# Mutating a minibinder against a stress-response A/B barrel protein

The target was a stress-response A/B barrel domain-containing protein from Sphingobacteriales, possibly a single domain of it: MLLKNTFVHHVHFWLKDKADKQLLIDGLNTLLPIPHIREIHIGVPAETFRSVVDRSYDVSLLLLFDSPEAQEAYQVDPTHVLFADNWAKPLCSKVVVSDSVNI

The starting binder was an 85-residue minibinder: MSEEELRREALRRAAEAVEEARRRGEELEVVFFMKVRSVLRDEDGRRVKASGFMAVLRSKRRVIVIRALEAEGEPKVEEHDMRLQ

In silico complex, binder last:
């Protein structure tokens, strides 16, 4: 069954220092009370090893929103801004964002 | 400050904010309170690791973030009050 009325915000994080993984996860947990988020998944690379599987990231974040407007409200939410400034930017060497909408 | 003192300070500031909002007729709620580890910037702009407690309070109009942290033996208490509109 295809998801409908869904904006997917999928983020992969690479740490400057692998020992800081729990610090980054602490920051990601501060996003939980943001009211615009419909669903959230915080993960690490699964134990899958086929050549097409990219295992290079350290932590993943998947957010579902009901609309592009909800995602925009999330982006400017002060809690999200604080996460970006106090966790993502200082801890990560690379961040890749993939935004998609349902067909 | 000890961990318990940081916890009490974060709670005290959160309670004050809720009470002030109530006097103005604003429904401000604590929606997050946890022990956190974070990165702060010192007065020279250097990154320092810190730990302590974070409270987030929300109403329809604003978000208040309170962090009572200790970095390198020194307490740092921050409060950010930001409008949502």
């Amino acid at each position: 069954m295809l998801l409908k009325n869904t904006f997917v915000h999928h983020v992969h994080f690479w740490l400057k220092d692998k020992a800081d993984k729990q610090l980054l996860i602490d920051g990601l947990n501060t996003l939980l009370p943001i009211p615009h988020i419909r669903e959230i998944h915080i993960g690490v690379p699964a134990e899958t090893f086929r050549s097409v599987v990219d295992r290079s990231y350290d932590v993943s974040l998947l957010l579902l929103f009901d609309s592009p407007e909800a995602q925009e409200a999330y982006q400017v939410d002060p809690t999200h801004v604080l996460f970006a400034d106090n966790w993502a930017k200082p801890l990560c060497s690379k961040v890749v964002v993939s935004d998609s909408v349902n067909i | 400050m000890s961990e318990e003192e940081l916890r009490r300070e974060a709670l005290r500031r959160a309670a004050e904010a809720v009470e002030e909002a109530r006097r103005r007729g604003e429904e401000l709620e604590v929606v997050f309170f946890m022990k956190v580890r974070s990165v702060l910037r010192d007065e020279d702009g250097r990154r320092v690791k810190a730990s302590g407690f974070m409270a987030v309070l929300r109403s329809k109009r604003r978000v208040i973030v309170i962090r009572a942290l200790e970095a390198e033996g020194e307490p740092k208490v921050e409060e950010h009050d930001m409008r949502l509109q």

The site was largely helical, and the binder met it with its β-strands. On one side, the target offered D20, L23, D26, N29, T30 and P33 to binder residues including F32, R37, K49 and M54. On the other, target D77, P78, L82, N86, W87, P90 and L91 faced residues including the binder's S38, V39, R58, V65, R67 and M82.

All structures and binding effects described here were computed rather than measured in a laboratory. Each variant was made from, and compared with, the best binder so far, called the template.

## 1. S38T+R47A

The S38T+R47A variant was predicted to bind much more strongly than the starting design. On strand 1, T38 kept serine's contact with target W87 and added a hydrogen bond to the backbone of target N86. Threonine's β-branch also suits a strand. On strand 2, A47 gave up arginine's packing and hydrogen bond with target P90, but removed a positive charge near target K16. Either change could have driven the gain, and both were carried forward.

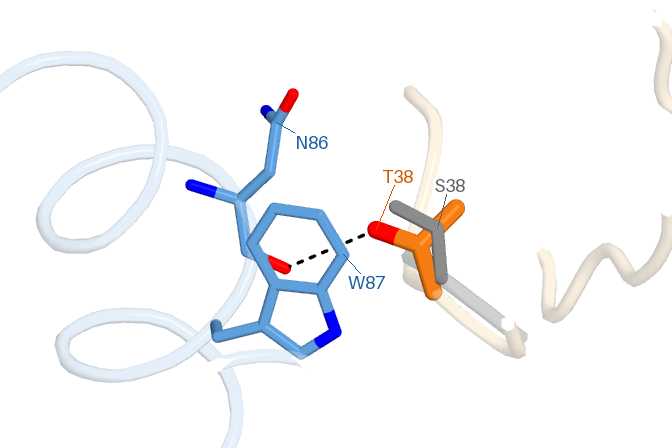
S38T beside target N86 and W87, with the old side chain gray, the new one orange and target residues blue. Throughout, dashed lines are the polar contacts of just the one model drawn; the description keeps to bonds found in a majority of the models.

## 2. R13L+F32Y+E78L

R13L+F32Y+E78L appeared detrimental to predicted binding. On strand 1, F32 had rested against target N29, T30 and P33, and tyrosine kept only T30 and P33. Binder positions 13, in the helix, and 78, on strand 5, made no lasting contact before or after. The added hydroxyl may have fitted poorly, although the other mutations could have acted through the fold.

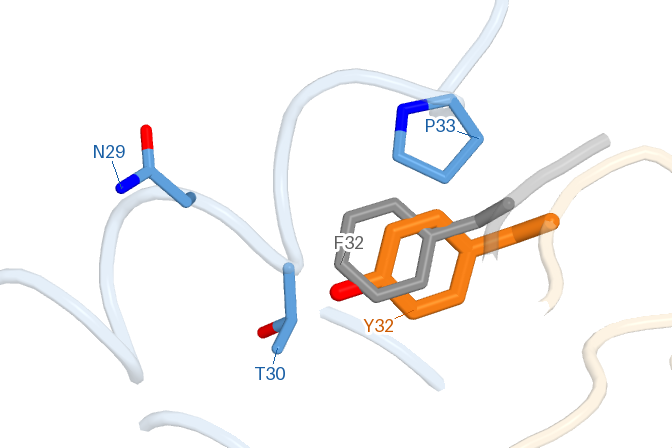
F32Y with target N29, T30 and P33.

## 3. F32Y+L40A+M82A

In the model, F32Y+L40A+M82A seemed to hurt binding. Y32 again lay against target T30 and P33, A82 still reached target P78, and binder position 40 stayed out of contact. Elsewhere, binder V31 left target P33, and the backbone of binder R37 lost its hydrogen bond to target D26. A second setback involving tyrosine cast suspicion on it without isolating it.

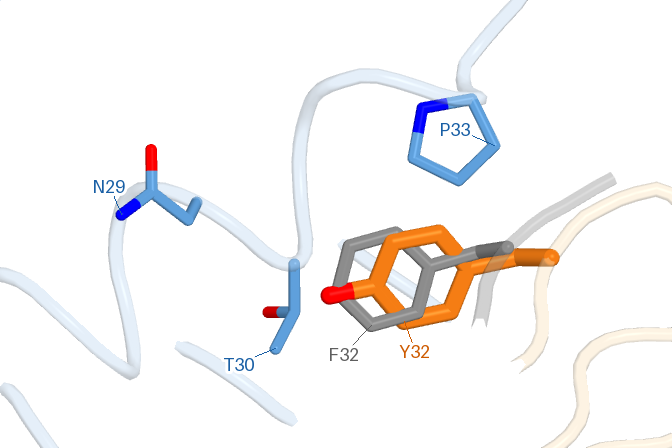
F32Y in this variant, beside target N29, T30 and P33.

## 4. V31E+F32P+K49R

For V31E+F32P+K49R, the prediction was a regression from the template. E31 still touched target P33, but P32 made none of the aromatic ring's contacts. Proline also lacks the amide hydrogen used in strand pairing. On strand 2, R49 preserved the salt bridge to target D20 but lost lysine's packing against target L23. Reduced nonpolar contact was a plausible cause.

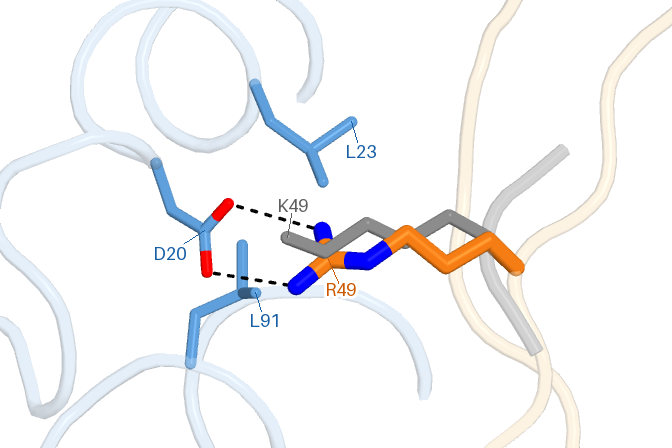
K49R with target D20, L23 and L91.

## 5. T38W+V39Y+L84Y

The computed binding of T38W+V39Y+L84Y was far weaker than the template's. The variant could not be placed reliably, so its contacts were unknown. In the template, T38 had engaged target N86 and W87, V39 had sat against target P90 and L91, and the loop residue L84 had touched target P78. Adjacent large aromatics may have been too bulky for that stretch of strand 1.

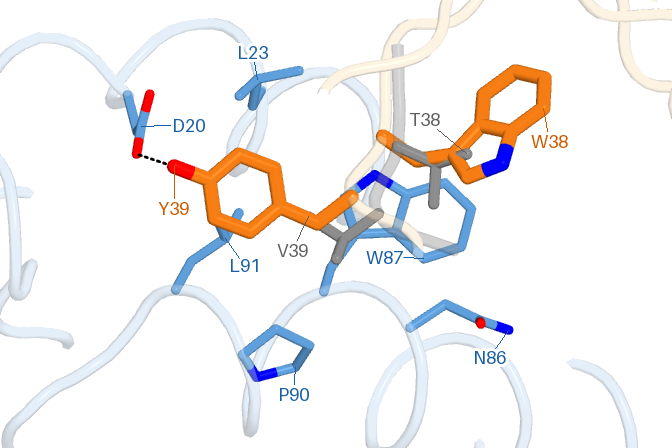
V39Y and T38W with target D20, L23, N86, W87, P90 and L91.

## 6. T38W+K49Y+M54V

T38W+K49Y+M54V appeared highly detrimental to modelled binding. W38 still met target W87 but lost the hydrogen bond to the N86 backbone. Y49 stayed against target L23, while the salt bridge to target D20 became a hydrogen bond. On strand 3, the short V54 no longer reached target T30. Binder R37 also lost its salt bridge to target D26, and new packing by binder M34 and V36 on that aspartate evidently did not compensate.

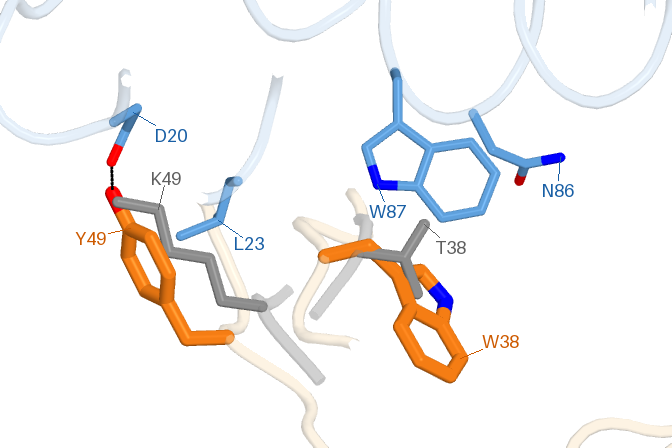
K49Y and T38W with target D20, L23, N86 and W87.

## 7. H80A+D81M

As for H80A+D81M, the pair seemed to hurt predicted binding. Neither strand 5 position held a persistent contact with the target before or after, so local contacts did not explain the result. The losses lay elsewhere: binder R37 loosened its hold on target L23 and D26, and binder L84 left target P78. That suggested an indirect effect on how the sheet sat.

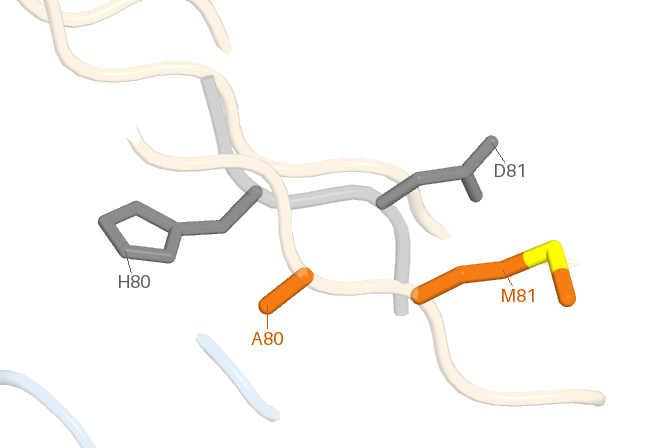
H80A and D81M, with no target residue near enough to draw.

## 8. V31W+K49Q

V31W+K49Q registered as a large computed step back from the template. No dependable binding arrangement emerged. Glutamine could not reproduce the charge pairing of K49 with target D20, and tryptophan put a large ring where V31 had met target P33. Either might have unseated the binder.

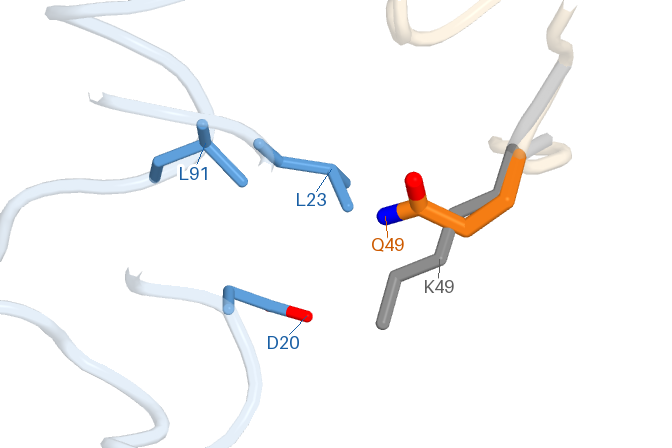
K49Q with target D20, L23 and L91, the variant laid onto the earlier design's pose.

## 9. F32S+M54L+L84K

The F32S+M54L+L84K variant was expected to bind far more weakly than the template, and its position on the target was uncertain. The original side chains had all supplied nonpolar contact: F32 with target N29, T30 and P33, M54 with target T30, and L84 with target P78. Removing the ring while reshaping position 54 probably left the patch around T30 poorly covered.

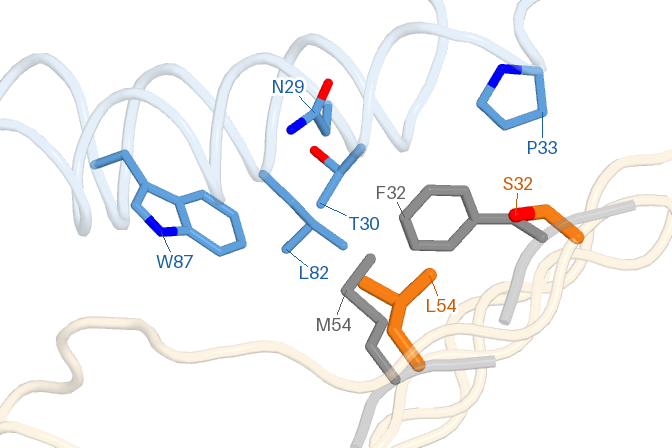
F32S and M54L with target N29, T30, P33, L82 and W87.

## 10. E79R+D81M+R83E

E79R+D81M+R83E appeared beneficial to predicted binding. None of these strand 5 residues engaged the target steadily, before or after. Nearby, however, binder V65 gained contact with target P78, binder H80 with target L82, and binder M82 with target V76. Meanwhile binder V31, F32 and R37 let go of target P33, N29 and Q22, respectively.

Because side chains alternate sides along a strand, the mutations may have adjusted the sheet from its other face. D81M had also appeared in the weaker variant 7, so it could not be credited alone. All three mutations entered the template.

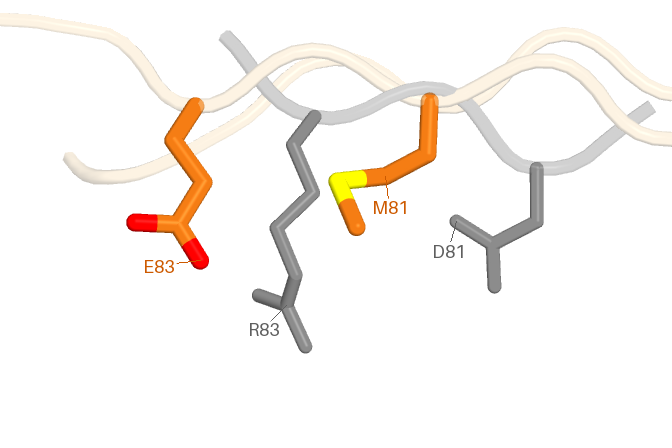
R83E and D81M, with no target residue near enough to draw.

## 11. R37K+M54L

By the calculation, R37K+M54L seemed to hurt binding badly. On strand 1, K37 kept the hydrogen bond from its backbone to target W87 but lost the salt bridge to target D26. L54 only grazed target T30. Both substitutions looked conservative, yet each shortened a side chain, which suggested that reach and shape mattered beyond charge or hydrophobicity.

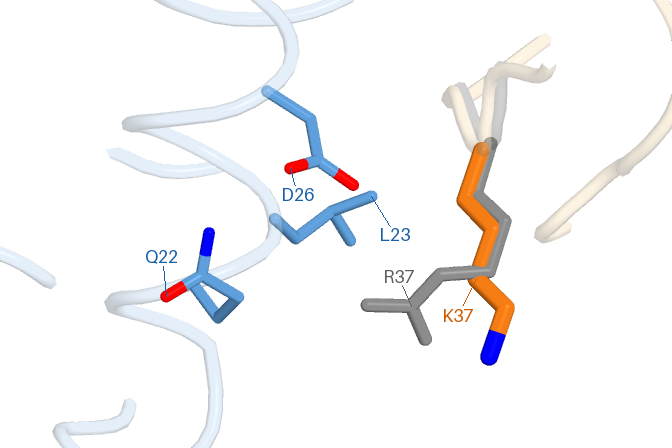
R37K with target Q22, L23 and D26.

## 12. F32Q+R58P

For F32Q+R58P, the modelled result was a steep decline from the template. There was no trustworthy placement to inspect. The mutations removed the ring that had covered target T30 and P33, along with the arginine that had lain against target P35 and paired with D77. Proline may also have distorted strand 3.

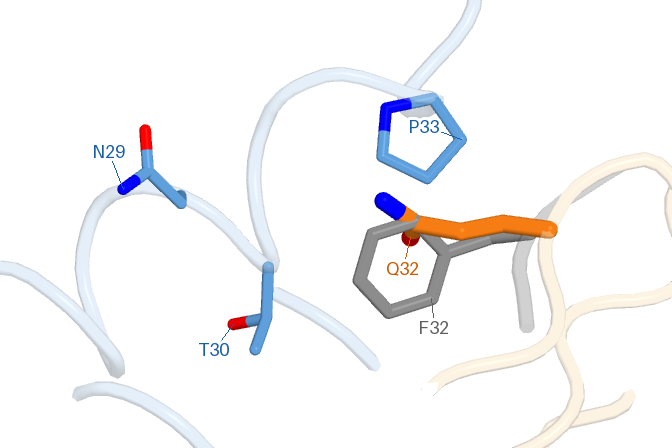
F32Q with target N29, T30 and P33.

## 13. V39Y+M54Y+M82N

Predicted binding for V39Y+M54Y+M82N fell well below that of the template. Y39 still contacted target P90 and L91, but its backbone no longer hydrogen-bonded to target N86, and binder R67 lost its bond to N86 too. Y54 touched target T30 and W87, while N82 kept target P78 but lost V76 and D77. The bulky rings may have propped the sheet away from its polar partners.

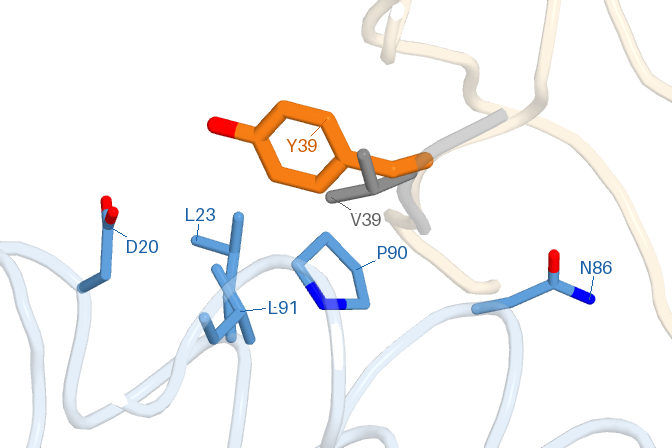
V39Y with target D20, L23, N86, P90 and L91.

## 14. M54L+R67D

M54L+R67D appeared severely detrimental to computed binding, and the binder adopted a different pose. On strand 4, R67 had lain against target L82 and hydrogen-bonded to target N86, whereas the short, acidic D67 did neither. L54 lost hold of target T30. Leucine had now featured repeatedly in large losses, though always alongside other mutations.

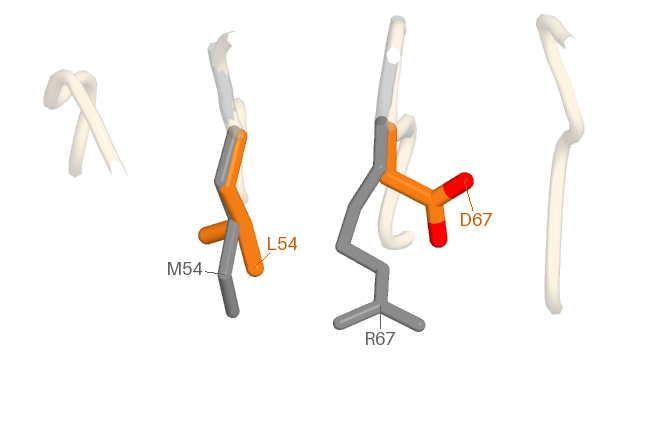
R67D and M54L, with the old binder laid onto the new pose and no target residue near enough to draw.

## 15. T38I+V39T+R58E

T38I+V39T+R58E seemed, in the prediction, to do great harm to binding. The complex could not be modelled with confidence. Isoleucine removed the hydroxyl from the residue that had bonded to the backbone of target N86, while T39 introduced one where valine had met nonpolar target P90 and L91. E58 reversed the charge opposite target D77, probably turning attraction into repulsion.

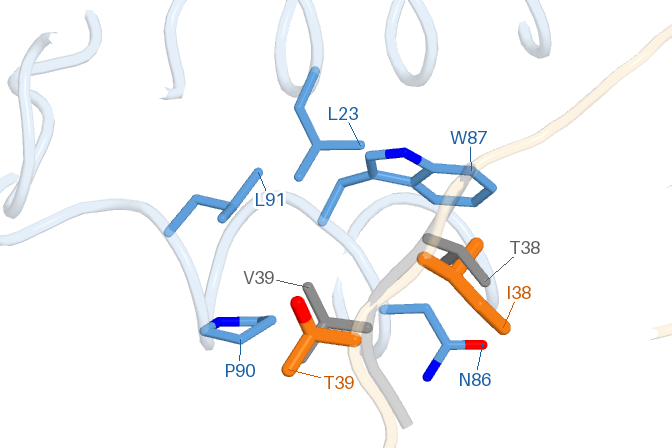
V39T and T38I with target L23, N86, W87, P90 and L91, the variant laid onto the earlier design's pose.

## 16. M54R+R58K+H80Q

M54R+R58K+H80Q came out as a major predicted regression from the template, with no convincing docked arrangement. R54 put a charge where methionine had packed against target T30. K58 kept its charge but may have lacked the reach for target D77, and Q80 removed the ring that had met target L82. Their contributions could not be separated.

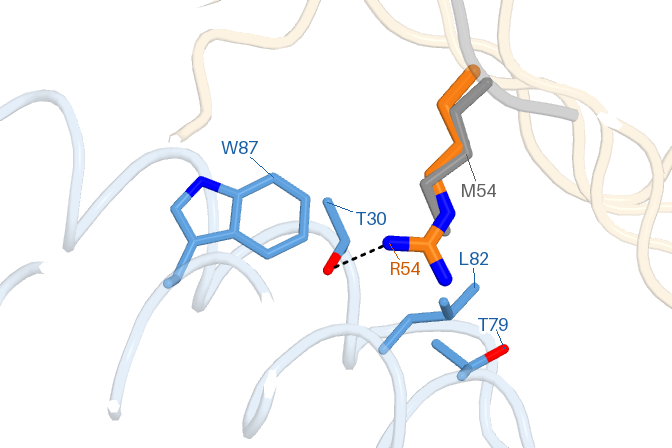
M54R with target T30, T79, L82 and W87.

## What the target wants from a binder

The best design was variant 10, which carried S38T+R47A+E79R+D81M+R83E: MSEEELRREALRRAAEAVEEARRRGEELEVVFFMKVRTVLRDEDGRAVKASGFMAVLRSKRRVIVIRALEAEGEPKVERHMMELQ

It was predicted to bind far better than the start, with a confidently modelled interface.

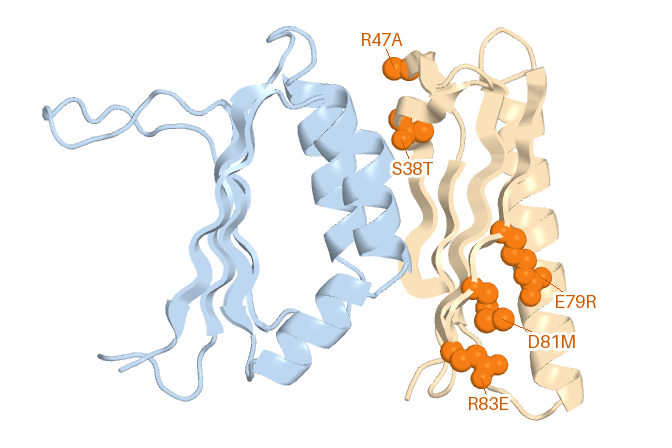
The whole final complex, with the target pale blue, the binder pale orange and side chains that differ from the start as orange spheres.

Since mutations always came in groups, the preferences at single positions remained inferences. The predictions favored a sheet with positive side chains opposite the target's aspartates: binder K49 for D20, R37 for D26 and R58 for D77. They also favored compact residues on strand 1, with T38 offering a hydroxyl near target N86 and W87, and V39 covering target P90 and L91 while its backbone bonded to N86. Binder R67 supplied a long hydrogen-bond donor for the same asparagine.

For packing, the favored design used phenylalanine at 32 against target T30 and P33, and flexible methionine at 54 against T30. Binder V63, V65, H80 and M82 together covered the patch around target V76, P78 and L82. Removing the positive charge near target K16 and changing the noncontacting positions of strand 5 both accompanied gains.

The predictions argued against large aromatics at binder positions 38 and 39, proline in the strands, acids at 58 or 67, and replacement of F32 or M54, even by close chemical relatives.